The starting design is a nanobody directed against an S100 protein from perching birds (Passeriformes). It sits on a largely helical surface of the target, held mainly by its CDR2 and CDR3 loops. The structures and binding outcomes described here are all computed, not measured.

Target sequence: MPTETERCIESLLAVFQRYAGREGSSVTLSKREFRAFMDTELAAFTKNQKDPGVVDRMMKKLDMNSDGQLDFQEFLNLIGGIAVACHDSLILKSPNP

Starting nanobody: QVQLVESGGGLVQPGGSLRLSCAASGFTLGDYSLSWVRQAPGEGFEWVSSINEFEIITDGDSAKGRFTTSRDDAKNTLYLQMSNLQPEDTGVYYCATLEYPGGRLLLSSWGQGTQVTVSS

Predicted complex (target, then binder):
């Protein structure tokens, strides 16, 4: 049986494949697919950003080879950035040194 | 040399608004994680908000619903838009970089701070 961590990895892959499979290449996310992912799966973070251009700037920052597509590595960089930000916020909310 | 200079503080009445700025020099602000923190007189530091290089913003309890963090990469400047200010928001507001020396989170490269006073 897969461990909890293995299940998390499988879920991330499944989510990526669900959105990447909608148009064009099934191994990369287009800008449209990325926006759909952000608005659906990360709606709370998208709402909290309050800047309509933020998704476009995120994509530009993540798209390391500037081909207008995000591969799975670039997608995981976003997921890692969010996870680290959440972890930091838990530490920063604590007033103790 | 990394330098951060905060500005935009002042005296406001309860319910008022202020926009704080944090101008960075000596580094590209958009490559770092940055935080707003504040300190009331005689108190410890309270985390307000952070933004990372991917533009992910996280807010502390004091900021939710009232404060908005943003970044202007062209001006190399971090902003904190504060609204509906209350007397408990009084304090010195700082911006700082987030770093992990030795694997431990640390707020580094602090600015001098800007005073915000909310008084009726």
């Amino acid at each position: 049986m897969p461990t909890e961590t293995e299940r998390c990895i499988e879920s991330l892959l499944a989510v990526f494949q669900r959105y990447a499979g909608r148009e064009g290449s099934s191994v990369t996310l287009s800008k449209r697919e990325f926006r759909a992912f952000m608005d659906t799966e990360l709606a709370a973070f998208t709402k909290n950003q309050k800047d309509p251009g933020v998704v476009d700037r995120m994509m530009k920052k993540l798209d390391m080879n500037s081909d207008g597509q995000l591969d799975f590595q670039e997608f995981l960089n976003l997921i890692g950035g969010i996870a680290v930000a959440c972890h930091d916020s838990l530490i920063l909310k604590s007033p103790n040194p | 040399q990394v330098q951060l200079v905060e500005s935009g503080g002042g005296l406001v009445q309860p319910g008022g608004s202020l926009r704080l700025s944090c101008a960075a020099s000596g580094f590209t602000l958009g490559d770092y994680s940055l935080s707003w923190v504040r300190q009331a007189p005689g108190e410890g530091f309270e985390w307000v908000s952070s933004i990372n290089e991917f533009e992910i913003i996280t807010d502390g309890d004091s900021a939710k619903g009232r404060f908005t963090t943003s970044r202007d990469d062209a001006k190399n400047t971090l902003y904190l838009q504060m609204s509906n200010l209350q007397p408990e928001d009084t304090g010195v507001y700082y911006c700082a970089t987030l770093e992990y020396p030795g694997g431990r989170l640390l707020l580094s490269s602090w600015g001098q701070g800007t005073q915000v006073t909310v008084s009726s």

Residues are numbered sequentially along each chain, without an antibody numbering scheme. In CDR2, Phe54 and Ile56 cover a hydrophobic patch formed by target Leu62, Leu78, Gly81 and Ile82, while Glu55 forms a salt bridge with target Arg57. In CDR3, Tyr100 hydrogen-bonds to target Asp88. Leu98, Leu105, Leu107 and framework Trp47 gather around target Leu92, and CDR1 meets target Lys61.

Each variant is compared with the working design, the best one found up to that point.

## Variant 1: Ile56Pro

The Ile56Pro mutant is predicted to bind far less avidly than the working design. Ile56 rests against target Leu78 and Ile82, whereas the proline variant cannot be placed reliably. Proline reaches less far and constrains the backbone, either of which could unsettle CDR2.

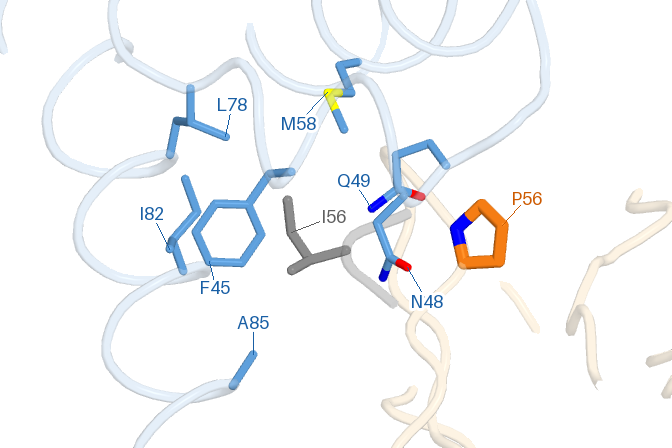
Ile56Pro laid onto the earlier pose near target Leu78 and Ile82, with the old side chain gray, the new one orange and target residues blue. Here and below, any dashes link polar atoms that lie close in one sampled model; the text goes by what most predictions agree on, which may be fewer bonds.

## Variant 2: Ser35Asp

With Ser35Asp in place, predicted binding is weaker. Ser35, in CDR1, only grazes target Leu92, and the variant has no dependable binding geometry. A carboxylate may be poorly accommodated so near a leucine.

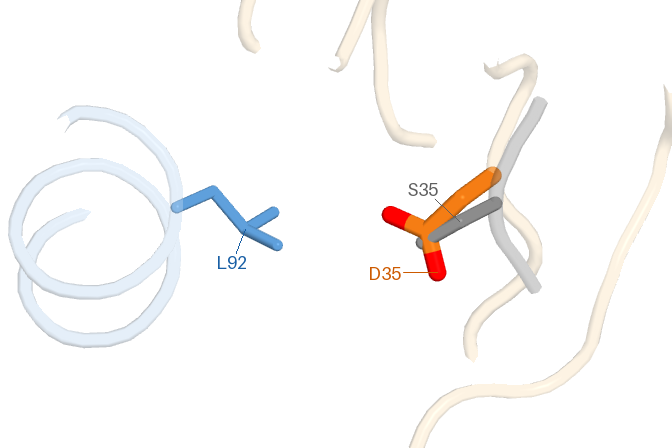
Ser35Asp beside target Leu92.

## Variant 3: Glu55Asp

Glu55Asp lowers the computed affinity. Glu55 lies along target Arg57 and pairs with its charge; with aspartate, the nanobody's placement becomes uncertain. Since the charge is retained, the shorter reach is a likely cause.

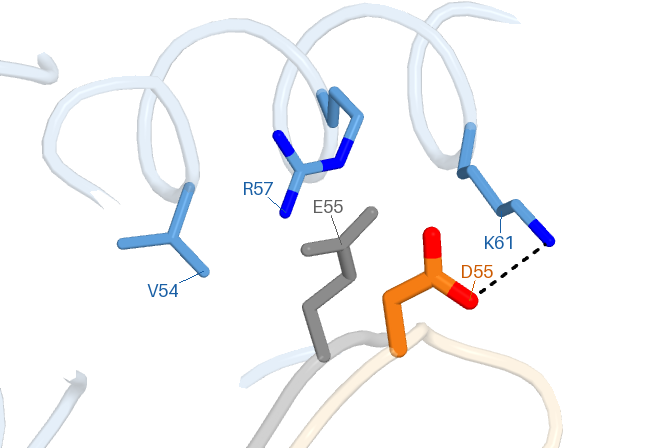
Glu55Asp with target Val54, Arg57 and Lys61.

## Variant 4: Ser35Ile

Swapped into the working design, Ser35Ile is expected to impair binding. The light contact with target Leu92 gives way to an uncertain complex. Both a charged and a hydrophobic replacement fare worse, suggesting that this position has little room beyond serine.

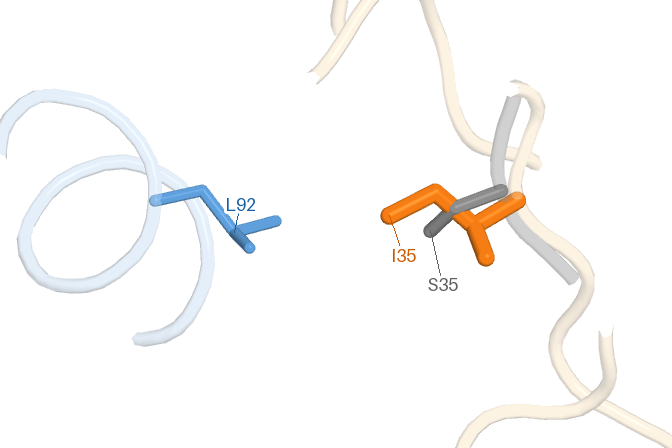
Ser35Ile beside target Leu92.

## Variant 5: Glu55Ala

The Glu55Ala mutant should bind less avidly, according to the prediction. No reliable arrangement emerges, and alanine has neither the charge nor the length that glutamate presents to target Arg57.

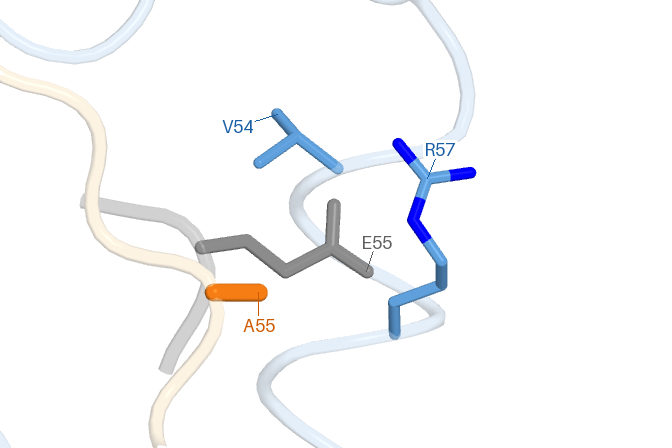
Glu55Ala with target Val54 and Arg57.

## Variant 6: Tyr100Phe

With Tyr100Phe in place, modelled binding is much weaker, and the complex is poorly defined. Phenylalanine keeps the ring but lacks the hydroxyl, so the hydrogen bond to target Asp88 appears to be an important anchor for CDR3.

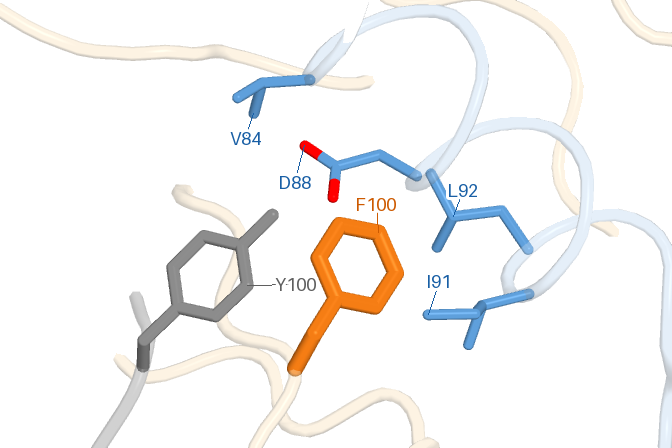
Tyr100Phe laid onto the earlier pose near target Val84, Asp88, Ile91 and Leu92.

## Variant 7: Glu53Tyr

Glu53Tyr lowers predicted affinity. Glu53, in CDR2, only brushes target Lys61, and the tyrosine variant has no trustworthy placement. So faint a contact does not explain the loss.

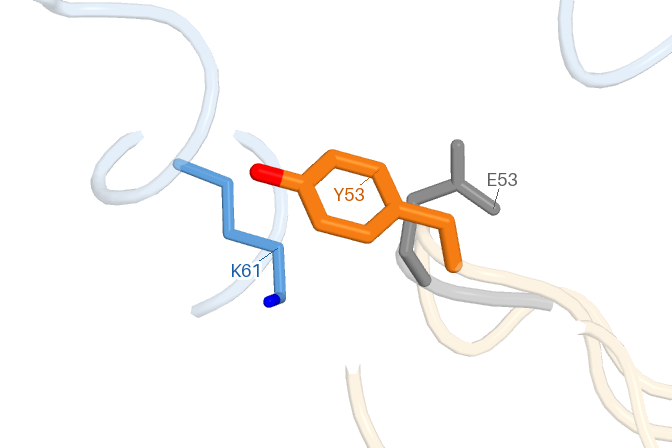
Glu53Tyr beside target Lys61.

## Variant 8: Ser108Thr

Ser108Thr leaves computed binding essentially unaltered. Neither residue makes lasting contact with the target from this CDR3 position, which presumably makes the extra methyl group unimportant. Ser108 stays.

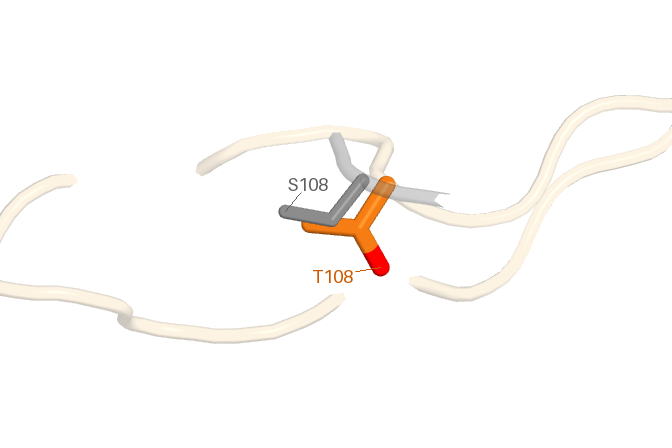
Ser108Thr, with no target residue close enough to be drawn.

## Variant 9: Phe54Thr

The Phe54Thr mutant is expected to bind far less avidly. Phe54 lies against target Leu62 and Gly81, while the threonine variant cannot be positioned with confidence. A glycine leaves an open spot on a helix that a ring can cover, and small, polar threonine probably cannot.

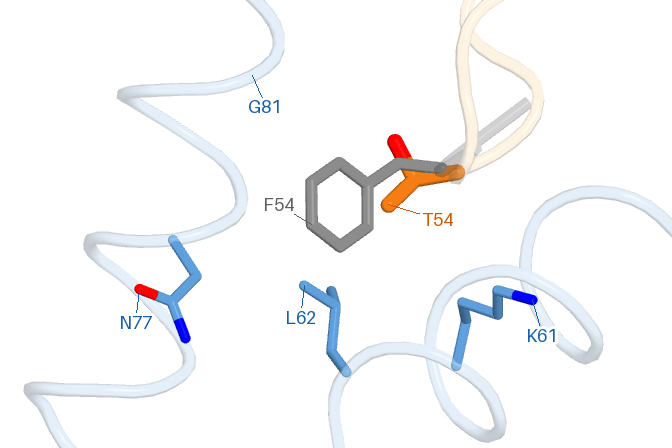
Phe54Thr laid onto the earlier pose near target Lys61, Leu62, Asn77 and Gly81.

## Variant 10: Thr58Tyr

With Thr58Tyr in place, predicted binding is about the same. Tyrosine keeps this CDR2 position's contacts with target Ala85 and Ser89 and extends to Asp88. The site evidently has room for a ring but gains little from it, and Thr58 stays.

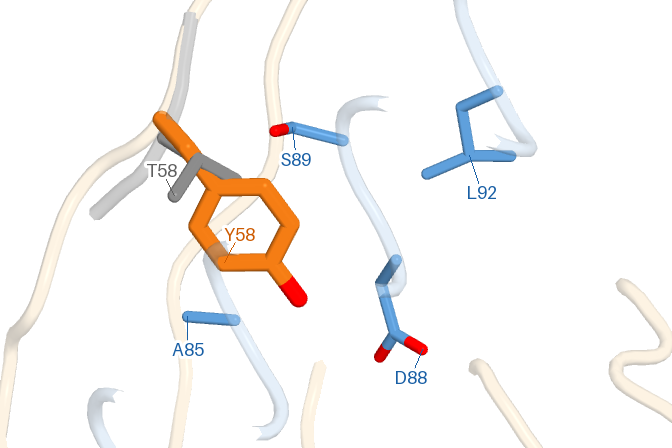
Thr58Tyr with target Ala85, Asp88, Ser89 and Leu92.

## Variant 11: Ile57Val

Ile57Val raises the computed affinity and enters the working design. Ile57, in CDR2, skims target Gln49, and valine skims both Gln49 and Phe45. These marginal contacts do not account for the gain.

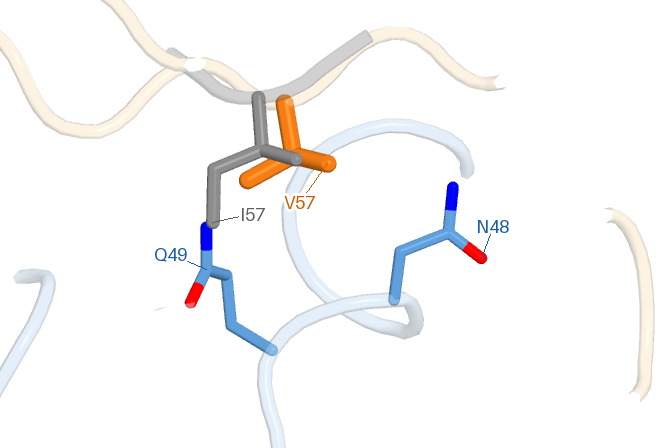
Ile57Val near target Asn48 and Gln49.

## Variant 12: Ile56Tyr

Swapped into the working design, Ile56Tyr is predicted to boost binding. In the Val57 background, Ile56 contacts target Phe45 and Ile82; tyrosine keeps both and adds Ala85. Its broad ring plausibly fills this hydrophobic site more completely. The working design now carries Ile56Tyr + Ile57Val.

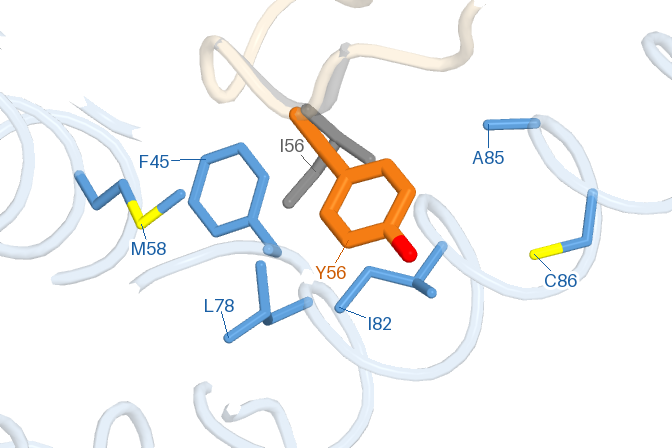
Ile56Tyr among target Phe45, Met58, Leu78, Ile82 and Ala85.

## Variant 13: Tyr56Leu

The Tyr56Leu mutant is modelled as binding far less avidly. Leucine retains target Phe45 and Ile82 but trades Ala85 for Met58. Elsewhere, Glu55 gains a backbone hydrogen bond with target Gln49, while framework Asp73 loses a salt bridge to target Lys61. Hydrophobicity alone seems insufficient here, and the ring's size and shape probably matter.

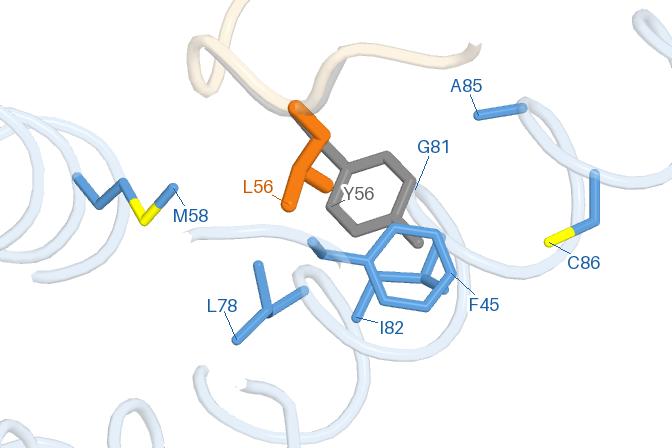
Tyr56Leu among target Phe45, Met58, Ile82 and Ala85.

## Variant 14: Tyr56Asp

With Tyr56Asp in place, expected binding is much weaker, and no dependable complex is found. Aspartate would put a short, charged side chain where tyrosine meets target Phe45, Ile82 and Ala85, probably shedding water with no partner to compensate.

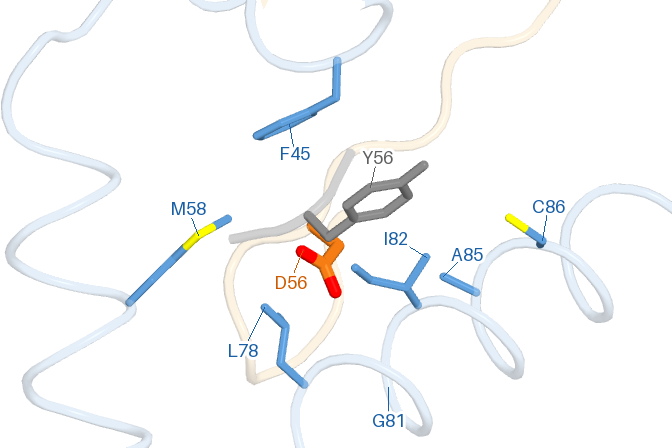
Tyr56Asp laid onto the earlier pose among target Phe45, Met58, Ile82 and Ala85.

## Variant 15: Thr58Asp

Thr58Asp sharply lowers predicted affinity. Aspartate hydrogen-bonds to target Ser89 but gives up threonine's packing against Ala85 and Ser89, and Leu98 loses contact with target Leu92. Because neutral tyrosine is tolerated here, the charge is a likely culprit, perhaps aggravated by nearby target Asp88.

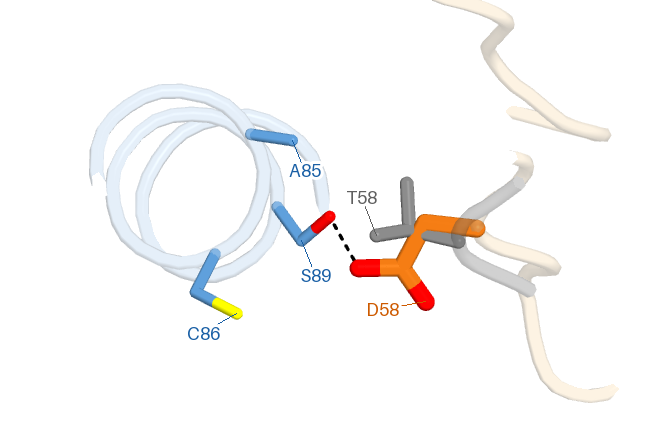
Thr58Asp with target Ala85, Cys86 and Ser89.

## Variant 16: Val57Tyr

Val57Tyr does not appreciably alter modelled binding. Tyrosine settles against target Phe45, which valine only grazes. Tyr100 gains packing against target Asp88, and a like-charge approach between framework Lys64 and target Lys93 disappears. At target Lys61, Asp31 gains a salt bridge, while Asp73 loses one and Glu53 loses a backbone hydrogen bond. These changes may offset each other, and Val57 stays.

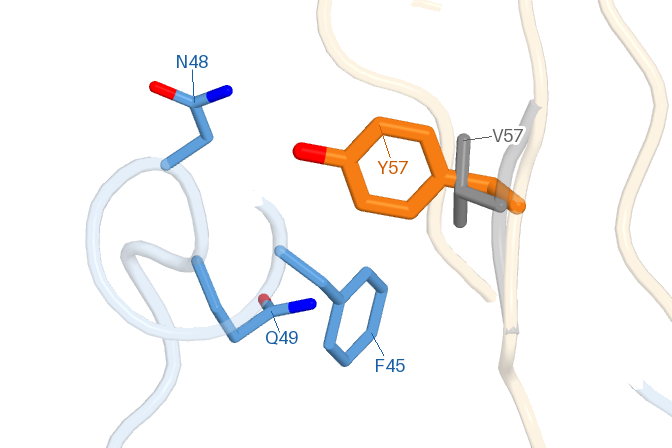
Val57Tyr with target Phe45, Asn48 and Gln49.

## Variant 17: Glu53Trp

The Glu53Trp mutant is predicted to bind more avidly and becomes the working design. Glu53 offers a backbone hydrogen bond to target Lys61, whereas tryptophan lies across Lys61, Leu62 and Met64.

The neighbors adjust as well. Phe54 exchanges target Lys61 for Ile82, Tyr56 reaches Met58, and Glu55 adds a salt bridge to Lys61. Hydrogen bonds from Gly30 to target Lys61 and from Asn52 to the backbone of target Gly81 are lost, but the broader nonpolar contact and new ion pair apparently outweigh them. Tyrosine fared worse here in the earlier background, so the benefit may depend on the larger indole or on the intervening substitutions.

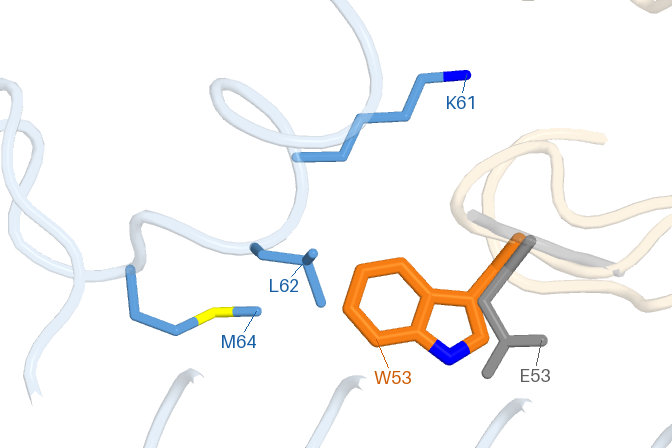
Glu53Trp against target Lys61, Leu62 and Met64.

## Variant 18: Glu55Gln

With Glu55Gln in place, computed binding is weaker. Glutamine contacts target Val54, Arg57 and Met58 but cannot form glutamate's salt bridges to Arg57 and Lys61. Relief of a like-charge approach between framework Arg71 and target Lys61 does not make up the difference. Together with the aspartate and alanine variants, this suggests that both charge and length matter.

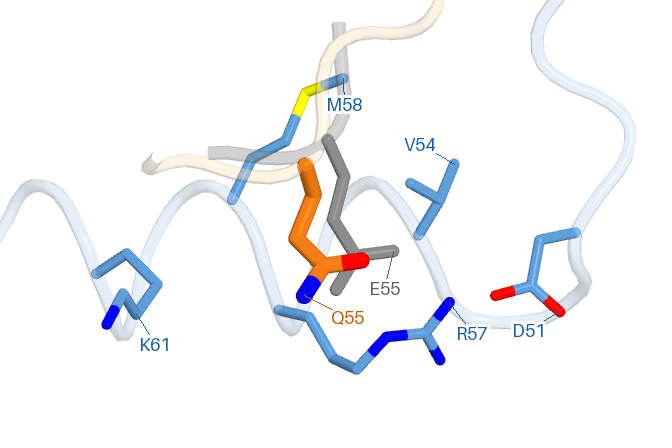
Glu55Gln with target Val54, Arg57, Met58 and Lys61.

## The resulting design

The best design overall carries Glu53Trp + Ile56Tyr + Ile57Val, all in CDR2. It is predicted to bind far better than the starting nanobody, and its interface is modelled with confidence.

Final nanobody: QVQLVESGGGLVQPGGSLRLSCAASGFTLGDYSLSWVRQAPGEGFEWVSSINWFEYVTDGDSAKGRFTTSRDDAKNTLYLQMSNLQPEDTGVYYCATLEYPGGRLLLSSWGQGTQVTVSS

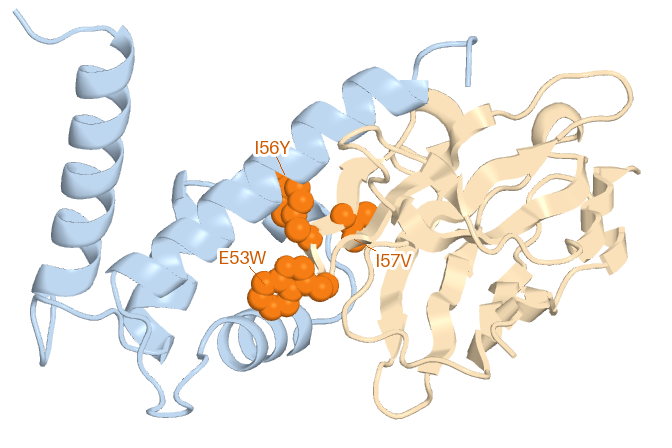
The whole final complex, with the target pale blue, the nanobody pale orange and the side chains that differ from the start as orange spheres.

## What the target asks of a binder

The predictions favor an aromatic CDR2 spread over the target's hydrophobic patch: Trp53 against Lys61, Leu62 and Met64, Phe54 over Leu62, Leu78, Gly81 and Ile82, and Tyr56 among Phe45, Met58, Ile82 and Ala85. They also favor two precise polar anchors, a full-length glutamate at 55 for target Arg57 and Lys61, and a tyrosine at 100 for target Asp88. Trp47, Leu105 and Leu107 surround target Leu92, and Asp73 pairs with target Lys61, although these binder positions remain untested.

Binder position 57 does about equally well with valine or tyrosine, 58 with threonine or tyrosine, and 108 with serine or threonine. The predictions argue against enlarging Ser35, shrinking the rings at 54 and 56, placing proline at 56 or aspartate at 56 or 58, shortening or neutralizing Glu55, and removing the hydroxyl of Tyr100.